The starting design was a 92-residue minibinder set against a YdhG-like domain-containing protein. All structures and outcomes here were computed, with effects on binding inferred from models of the complex rather than measured.

Starting design: SRYTKEQREAFKQLLRNIINDHDNPDQKEFKGELLKALEDEGLTDEETDDLIDEYIPAIYPFLLVLVLTNGVEAVEISRDRHRRLREFEAAN

Target: MQSKATTPDQYINELPEERKEAVSKIRETILNNIPTGFTETMSYGMLGYVVPHTLYADGYHCDPKLPLPFMNVASQKNFIALYHSGIYADPDLLNWFTTEYPKHCKRKLDMGKSCIRFKKLDDIPYELIGELATKMTVQQWIDLYEKNTKK

Modelled complex:
């Protein structure tokens, strides 16, 4: 569901009551684990974790007025979506995540072309999400992004 | 309902145009699944609107993944699609 909220707190407050706890836990574990320099903001109607222009002045190639995106979290009608852009361009990170996932969850990993989906609120791997959040620093993300967008 | 009949058709046409701009299997598979879901004649207007709202946010991270997986050749494509989607949102 696309939100018109302008702050992360507003986004959570406007969620269906049954989604607030799970999304808040995901948000908390990301904030507690994401490397220094990433900034939480609303991004594309979702919770967003971005590289601010103070650390990457070029901004996002699709729109330089936007900060470079990295992660998003969204509550959708039938699932909670986690977007981690780096996992799709880092085969070692992808292999690590897919290997670790069944150690934390009963259900199989539901991973699309751009997102990880959590369909059952009692089967969300908060600790693994926190570990994933640690895996790429601001500079590592910038380097990966520029490797694929420049030259 | 959040969208008019005309707005729903405009979004479907935007997706068809994005799909038809490329013969990339990864892009075609993602967009094909979304378009197939939106063209299901058994959906109510509210169900269709819910799908549009659900999938618009997913397109933005997908455009970033597109560049990360296809490299510099996809930069202008991702920029153009991002702009078109932003224009759709601003008009609706």
């Amino acid at each position: 569901m696309q939100s018109k909220a302008t702050t992360p707190d507003q986004y959570i407050n406007e969620l269906p009551e049954e989604r607030k706890e799970a999304v808040s836990k995901i948000r908390e574990t990301i904030l507690n684990n994401i490397p220094t320099g990433f900034t939480e903001t609303m991004s594309y109607g979702m919770l967003g974790y971005v590289v601010p222009h103070t650390l990457y002045a070029d901004g996002y190639h699709c729109d330089p007025k936007l900060p470079l995106p990295f992660m998003n979290v969204a509550s959708q009608k039938n699932f909670i979506a986690l977007y981690h852009s780096g996992i799709y361009a880092d085969p070692d990170l992808l292999n690590w995540f897919t290997t670790e996932y069944p150690k934390h969850c009963k259900r199989k990993l539901d991973m699309g072309k751009s997102c990880i989906r959590f369909k059952k609120l009692d089967d969300i791997p908060y600790e693994l999400i926190g570990e994933l959040a640690t895996k790429m620093t601001v500079q590592q993300w910038i380097d990966l992004y520029e490797k694929n967008t420049k030259k | 309902s959040r969208y008019t009949k005309e707005q729903r058709e405009a979004f479907k046409q935007l997706l068809r145009n994005i799909i038809n701009d490329h013969d990339n299997p990864d892009q075609k598979e993602f967009k094909g699944e979304l378009l197939k879901a939106l063209e299901d004649e058994g959906l109510t207007d509210e169900e269709t609107d819910d799908l549009i709202d659900e999938y618009i946010p997913a397109i933005y991270p997908f455009l970033l993944v597109l560049v990360l997986t296809n490299g510099v050749e996809a930069v202008e494509i991702s920029r153009d699609r991002h702009r078109r989607l932003r224009e759709f949102e601003a008009a609706n």

The binder's third helix laid P57, P61, L64, V65 and L68 across a largely hydrophobic target surface that included M46, Y83, Y88, W141 and Y145. Its fourth helix made hydrogen bonds from S78 and R79 to target H61, and from H82 to target Y44. Acidic binder residues formed salt bridges with target K77 and K113. Each round was compared with the reference, the best design up to that point.

Round 1 made P61M and L64M in the third helix, where the proline had touched target M46 and Y83, and the leucine target Y60, P69, S85, W141 and Y145. The pair scored above the start and became the reference. Binder M61 added target Y44 and N72, while M64 lost S85. Flexible methionines may have fitted this aromatic surface more closely, though neither could be credited alone.

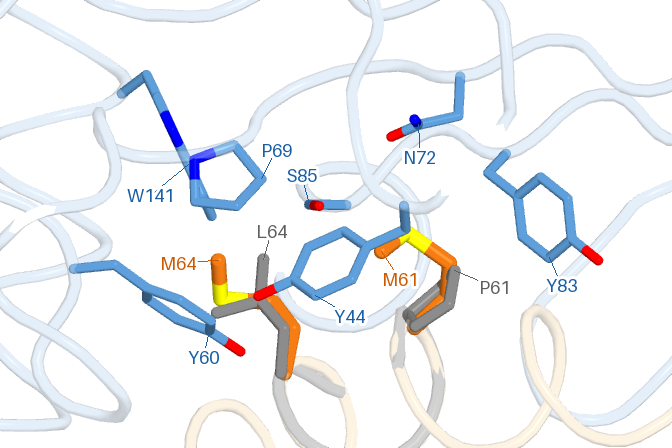
P61M and L64M, with old side chains gray, new ones orange and target residues, including Y44, N72, Y83 and W141, blue. Each close-up shows one of several predicted models, with close polar atoms joined by dashes; some don't hold up in repeat predictions, and the text doesn't count them.

Round 2 combined F62Y, beside target K113, with V67N, whose valine lay against target H61 and T149. The result was a poorer predicted binder. Both positions kept their partners, and N67 added a hydrogen bond to H61. Shielding a polar amide from water may have cost more than that bond returned.

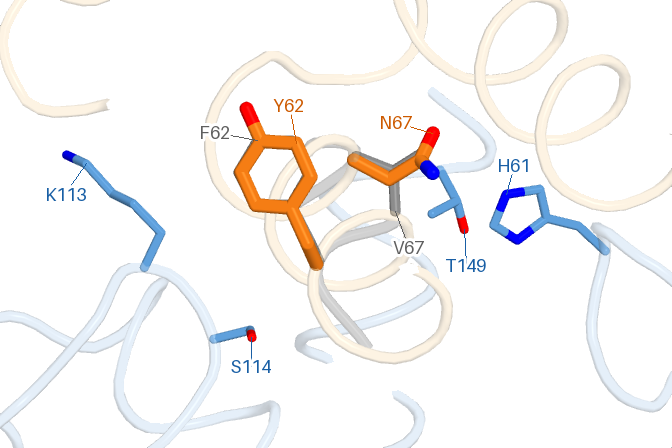
F62Y and V67N with target H61, K113 and T149.

In round 3, P57L replaced a proline next to target Q2 and M46, and H82N a histidine touching target Y44 and C62. The design scored about level with the reference, which stayed. L57 also reached target M1, and N82 lost the ring's packing against Y44 but kept the hydrogen bond, perhaps the more useful interaction.

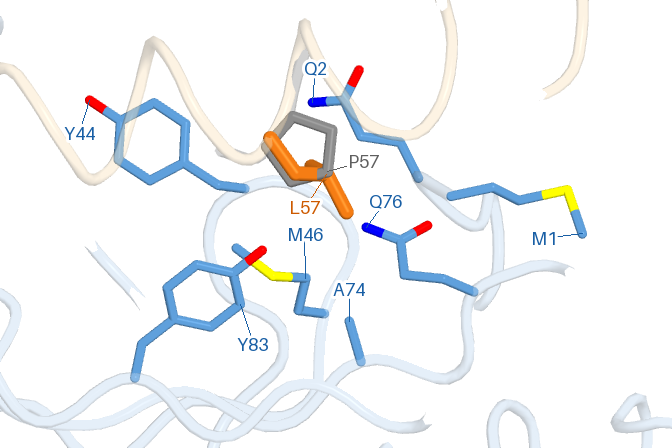
P57L with target M1, Q2 and M46.

Round 4 paired Y3E, in a loop with no lasting target contact, with V65A, where the valine had met target Y88 and S114. This scored below the reference. E3 stayed clear of the target, A65 only grazed target K113, and the backbone hydrogen bond from binder A58 to target S114 disappeared. The likelier cause was alanine leaving the valine's space unfilled.

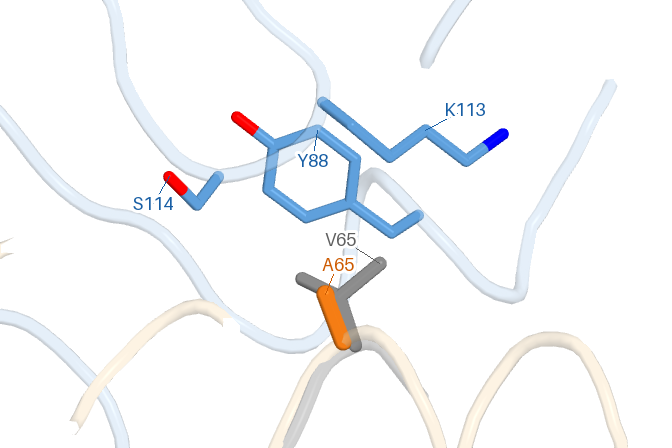
V65A with target Y88, K113 and S114.

Round 5 made M64L alone, restoring leucine where methionine touched target Y60, P69, W141 and Y145. Predicted binding hardly changed, and M64 was retained. Leucine held the same partners and regained target S85, so either aliphatic side chain seemed to suit this site.

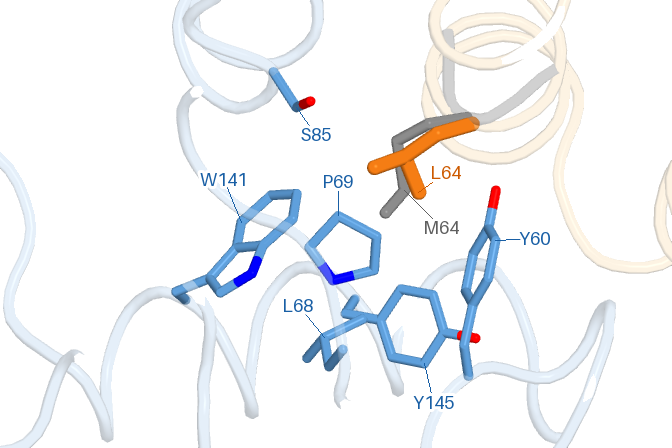
M64L among target Y60, P69, S85, W141 and Y145.

Round 6 introduced I19K in the first helix, at a residue with no persistent target partner. It scored much like the reference and was not kept. The lysine found no partner either, consistent with a position outside the interface.

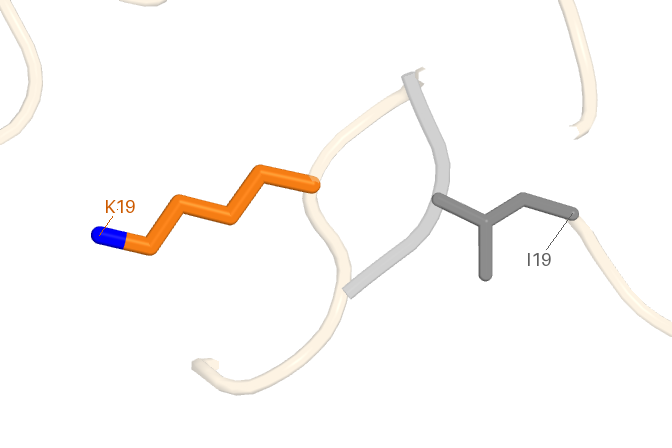
I19K, with the old binder laid onto the new pose and no target residue near enough to draw.

Round 7 made S78V and R79I in the fourth helix. The serine had hydrogen-bonded to target H61, while the arginine had bonded to that residue's backbone and touched target C62. The variant scored far below the reference. Both bonds vanished, V78 made no stable contact, and binder V75 lost H61, although I79 rested against H61 and C62. Stripping this target loop of both polar partners probably did the damage, which a new salt bridge from binder R86 to target D63 did not offset.

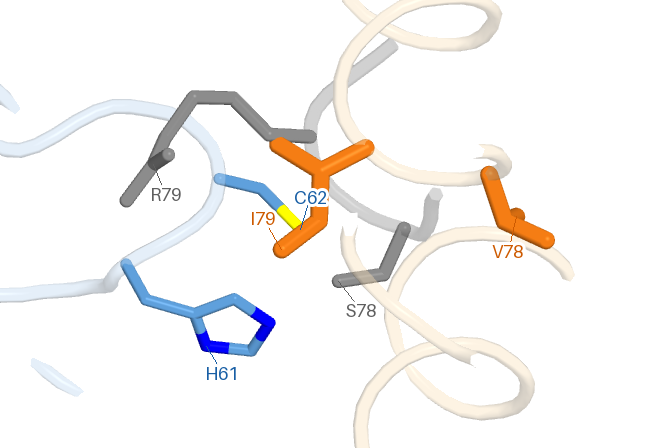
S78V and R79I with target H61 and C62.

In round 8, D53F and P57V altered two third-helix residues touching target Q2, the proline also meeting M46. This was neither a better nor a poorer predicted binder, and the reference stood. F53 added target M1 and V57 kept the proline's partners. Extra contact with a probably mobile chain end may have been worth little.

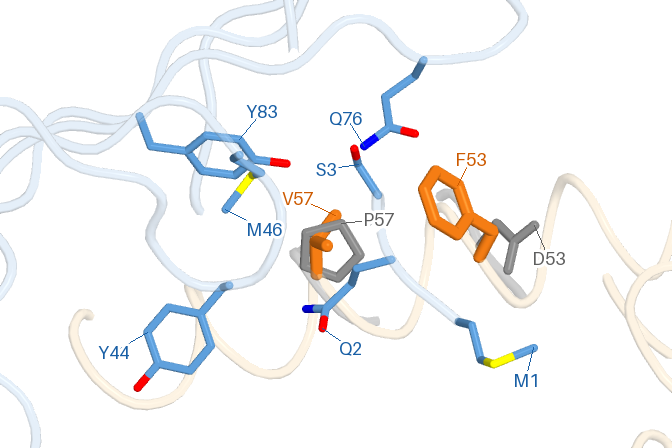
D53F and P57V with target M1, Q2 and M46.

Round 9 tried V72P, at a fourth-helix valine that touched target K151 and shared a backbone hydrogen bond with target N148. It scored on a par with the reference and was not adopted. Proline, which has no amide hydrogen, lost the bond but lay along target N148 through K151, possibly an even trade.

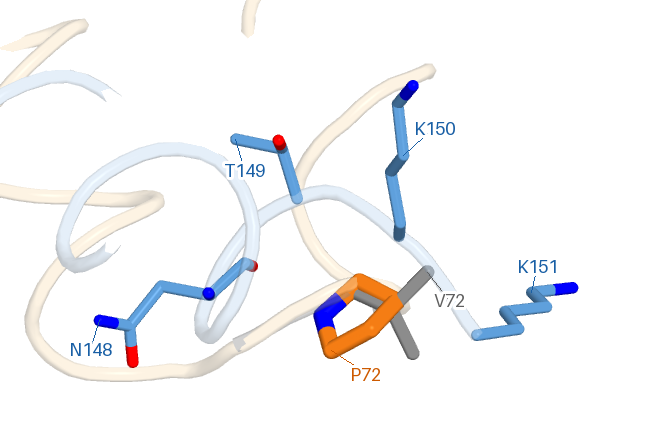
V72P with target N148, T149, K150 and K151.

Round 10 made R79V, replacing the arginine that engaged target C62 and the backbone of H61. Predicted binding was about the same, so R79 remained. Valine gave up the hydrogen bond and simply leaned on H61. That tolerance pointed toward S78V as the main problem in round 7, although isoleucine at 79, or the combination, could also have mattered.

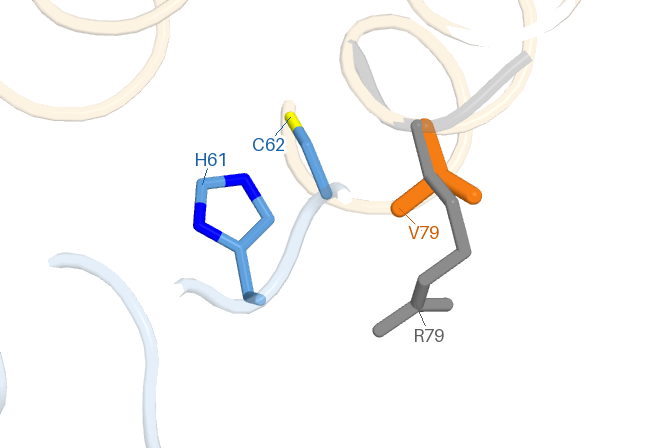
R79V with target H61 and C62.

Round 11 joined L63E, at a leucine that only brushed target Y60, with M64Y, in the site lined by target Y60, P69, W141 and Y145. A poorer predicted binder resulted. E63 remained marginal, while Y64 gained target S85 but lost W141 and Y145. The rigid ring may have fitted badly, though a new charge beside a hydrophobic patch could have contributed.

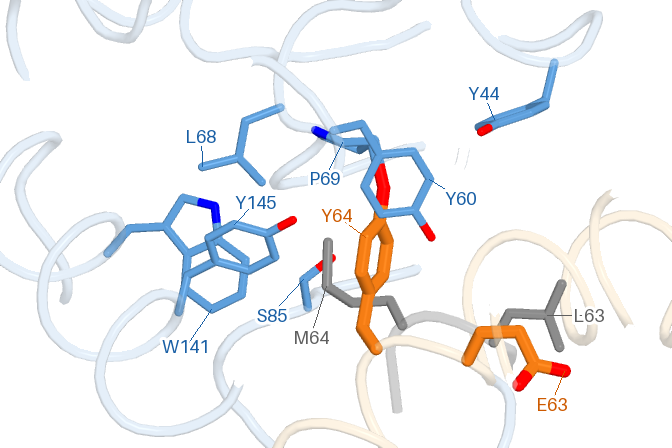
L63E and M64Y with target Y60, P69, W141 and Y145.

Round 12 placed K31I in the second helix, where the lysine had no regular contact with the target. It scored above the reference and replaced it. I31 also stayed off the target, but binder E46 gained a salt bridge to target K77, and binder D53 a backbone hydrogen bond to target M1, while contacts with target Q76 and N148 lapsed. The binder's helices may have settled differently; no direct contact explained the gain.

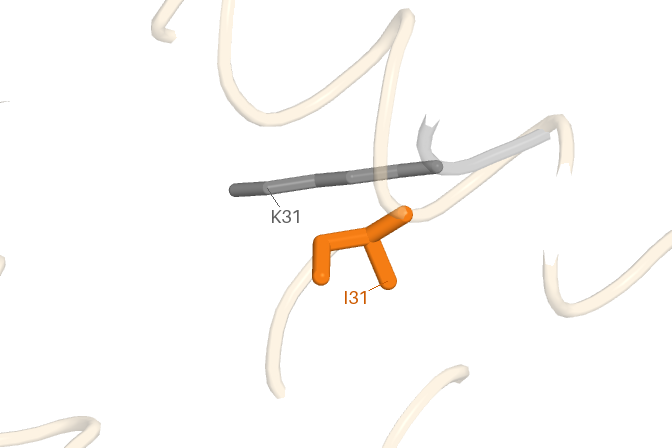
K31I, with no target residue near enough to draw.

Round 13 made H82I, removing the histidine that hydrogen-bonded to target Y44 and lay against it and C62. The mutation left the design scoring below the new reference. Isoleucine kept only C62. Since asparagine had preserved the bond in round 3 without evident cost, a polar partner for Y44 probably mattered.

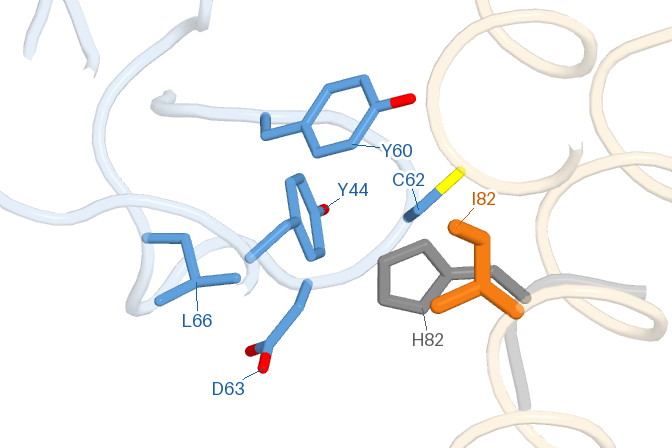
H82I with target Y44, C62 and D63.

Round 14 combined M61P, at the methionine spanning target Y44, M46, N72 and Y83, with F62Y beside target K113. The two together scored close to the reference, which was kept. Proline lost Y44 and N72, while tyrosine held K113. This cast doubt on M61's extra contacts as the sole explanation for round 1, and made V67N the likelier liability in round 2.

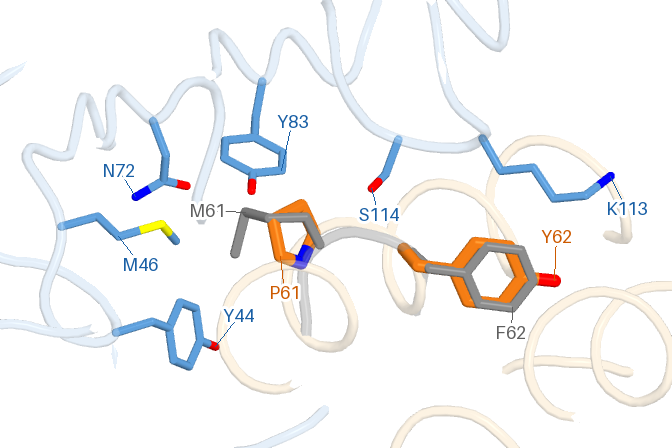
M61P and F62Y with target Y44, M46, N72, Y83 and K113.

Round 15 made M61L at that same methionine, amid target Y44, M46, N72 and Y83. It was a comparable predicted binder, and M61 stayed. Leucine reached the same residues, suggesting that the site accepted several nonpolar shapes.

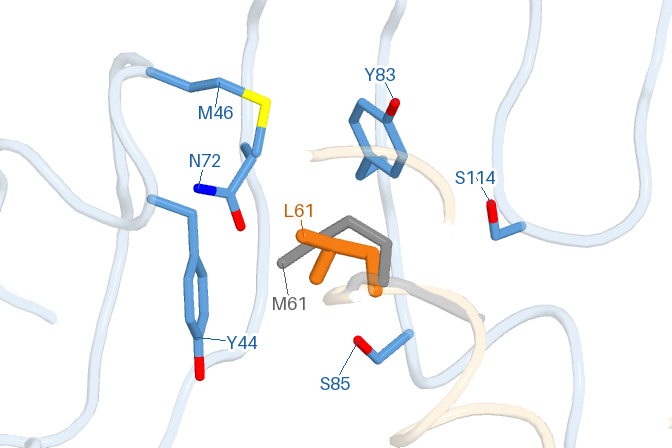
M61L with target Y44, M46, N72 and Y83.

The best design overall came from round 12. It carried K31I, P61M and L64M and scored far above the start, with a confidently predicted interface.

Final design: SRYTKEQREAFKQLLRNIINDHDNPDQKEFIGELLKALEDEGLTDEETDDLIDEYIPAIYMFLMVLVLTNGVEAVEISRDRHRRLREFEAAN

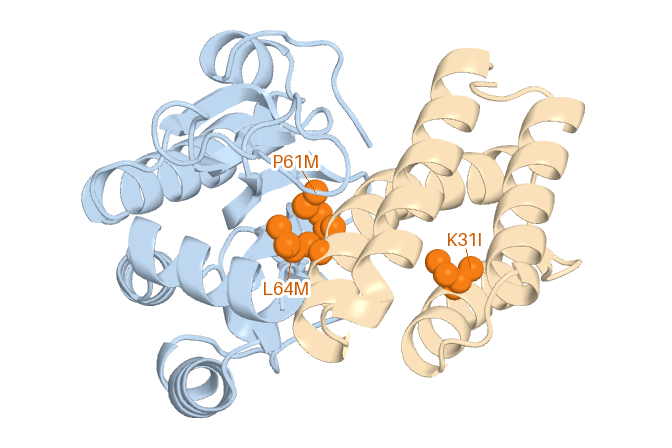
The final complex, with the target pale blue, the binder pale orange and the side chains changed by K31I, P61M and L64M as orange spheres.

Against this target, the predictions favored a nonpolar third helix supported by polar contacts from the fourth. On the binder, that meant methionine or leucine at 61 and 64, with proline also tolerated at 61, and valine at 65 and 67. It also meant serine at 78 for target H61 and a hydrogen-bonding side chain at 82 for target Y44. Isoleucine was favored at 31, apparently indirectly, while 19, 53, 57, 62, 72 and 79 each accepted a substitution. The acidic partners of target K77 and K113 were never varied. The predictions argued against isoleucine at 82 and, on evidence from paired mutations, against alanine at 65, asparagine at 67, glutamate at 63 with tyrosine at 64, and above all hydrophobic replacements at 78 and 79 together.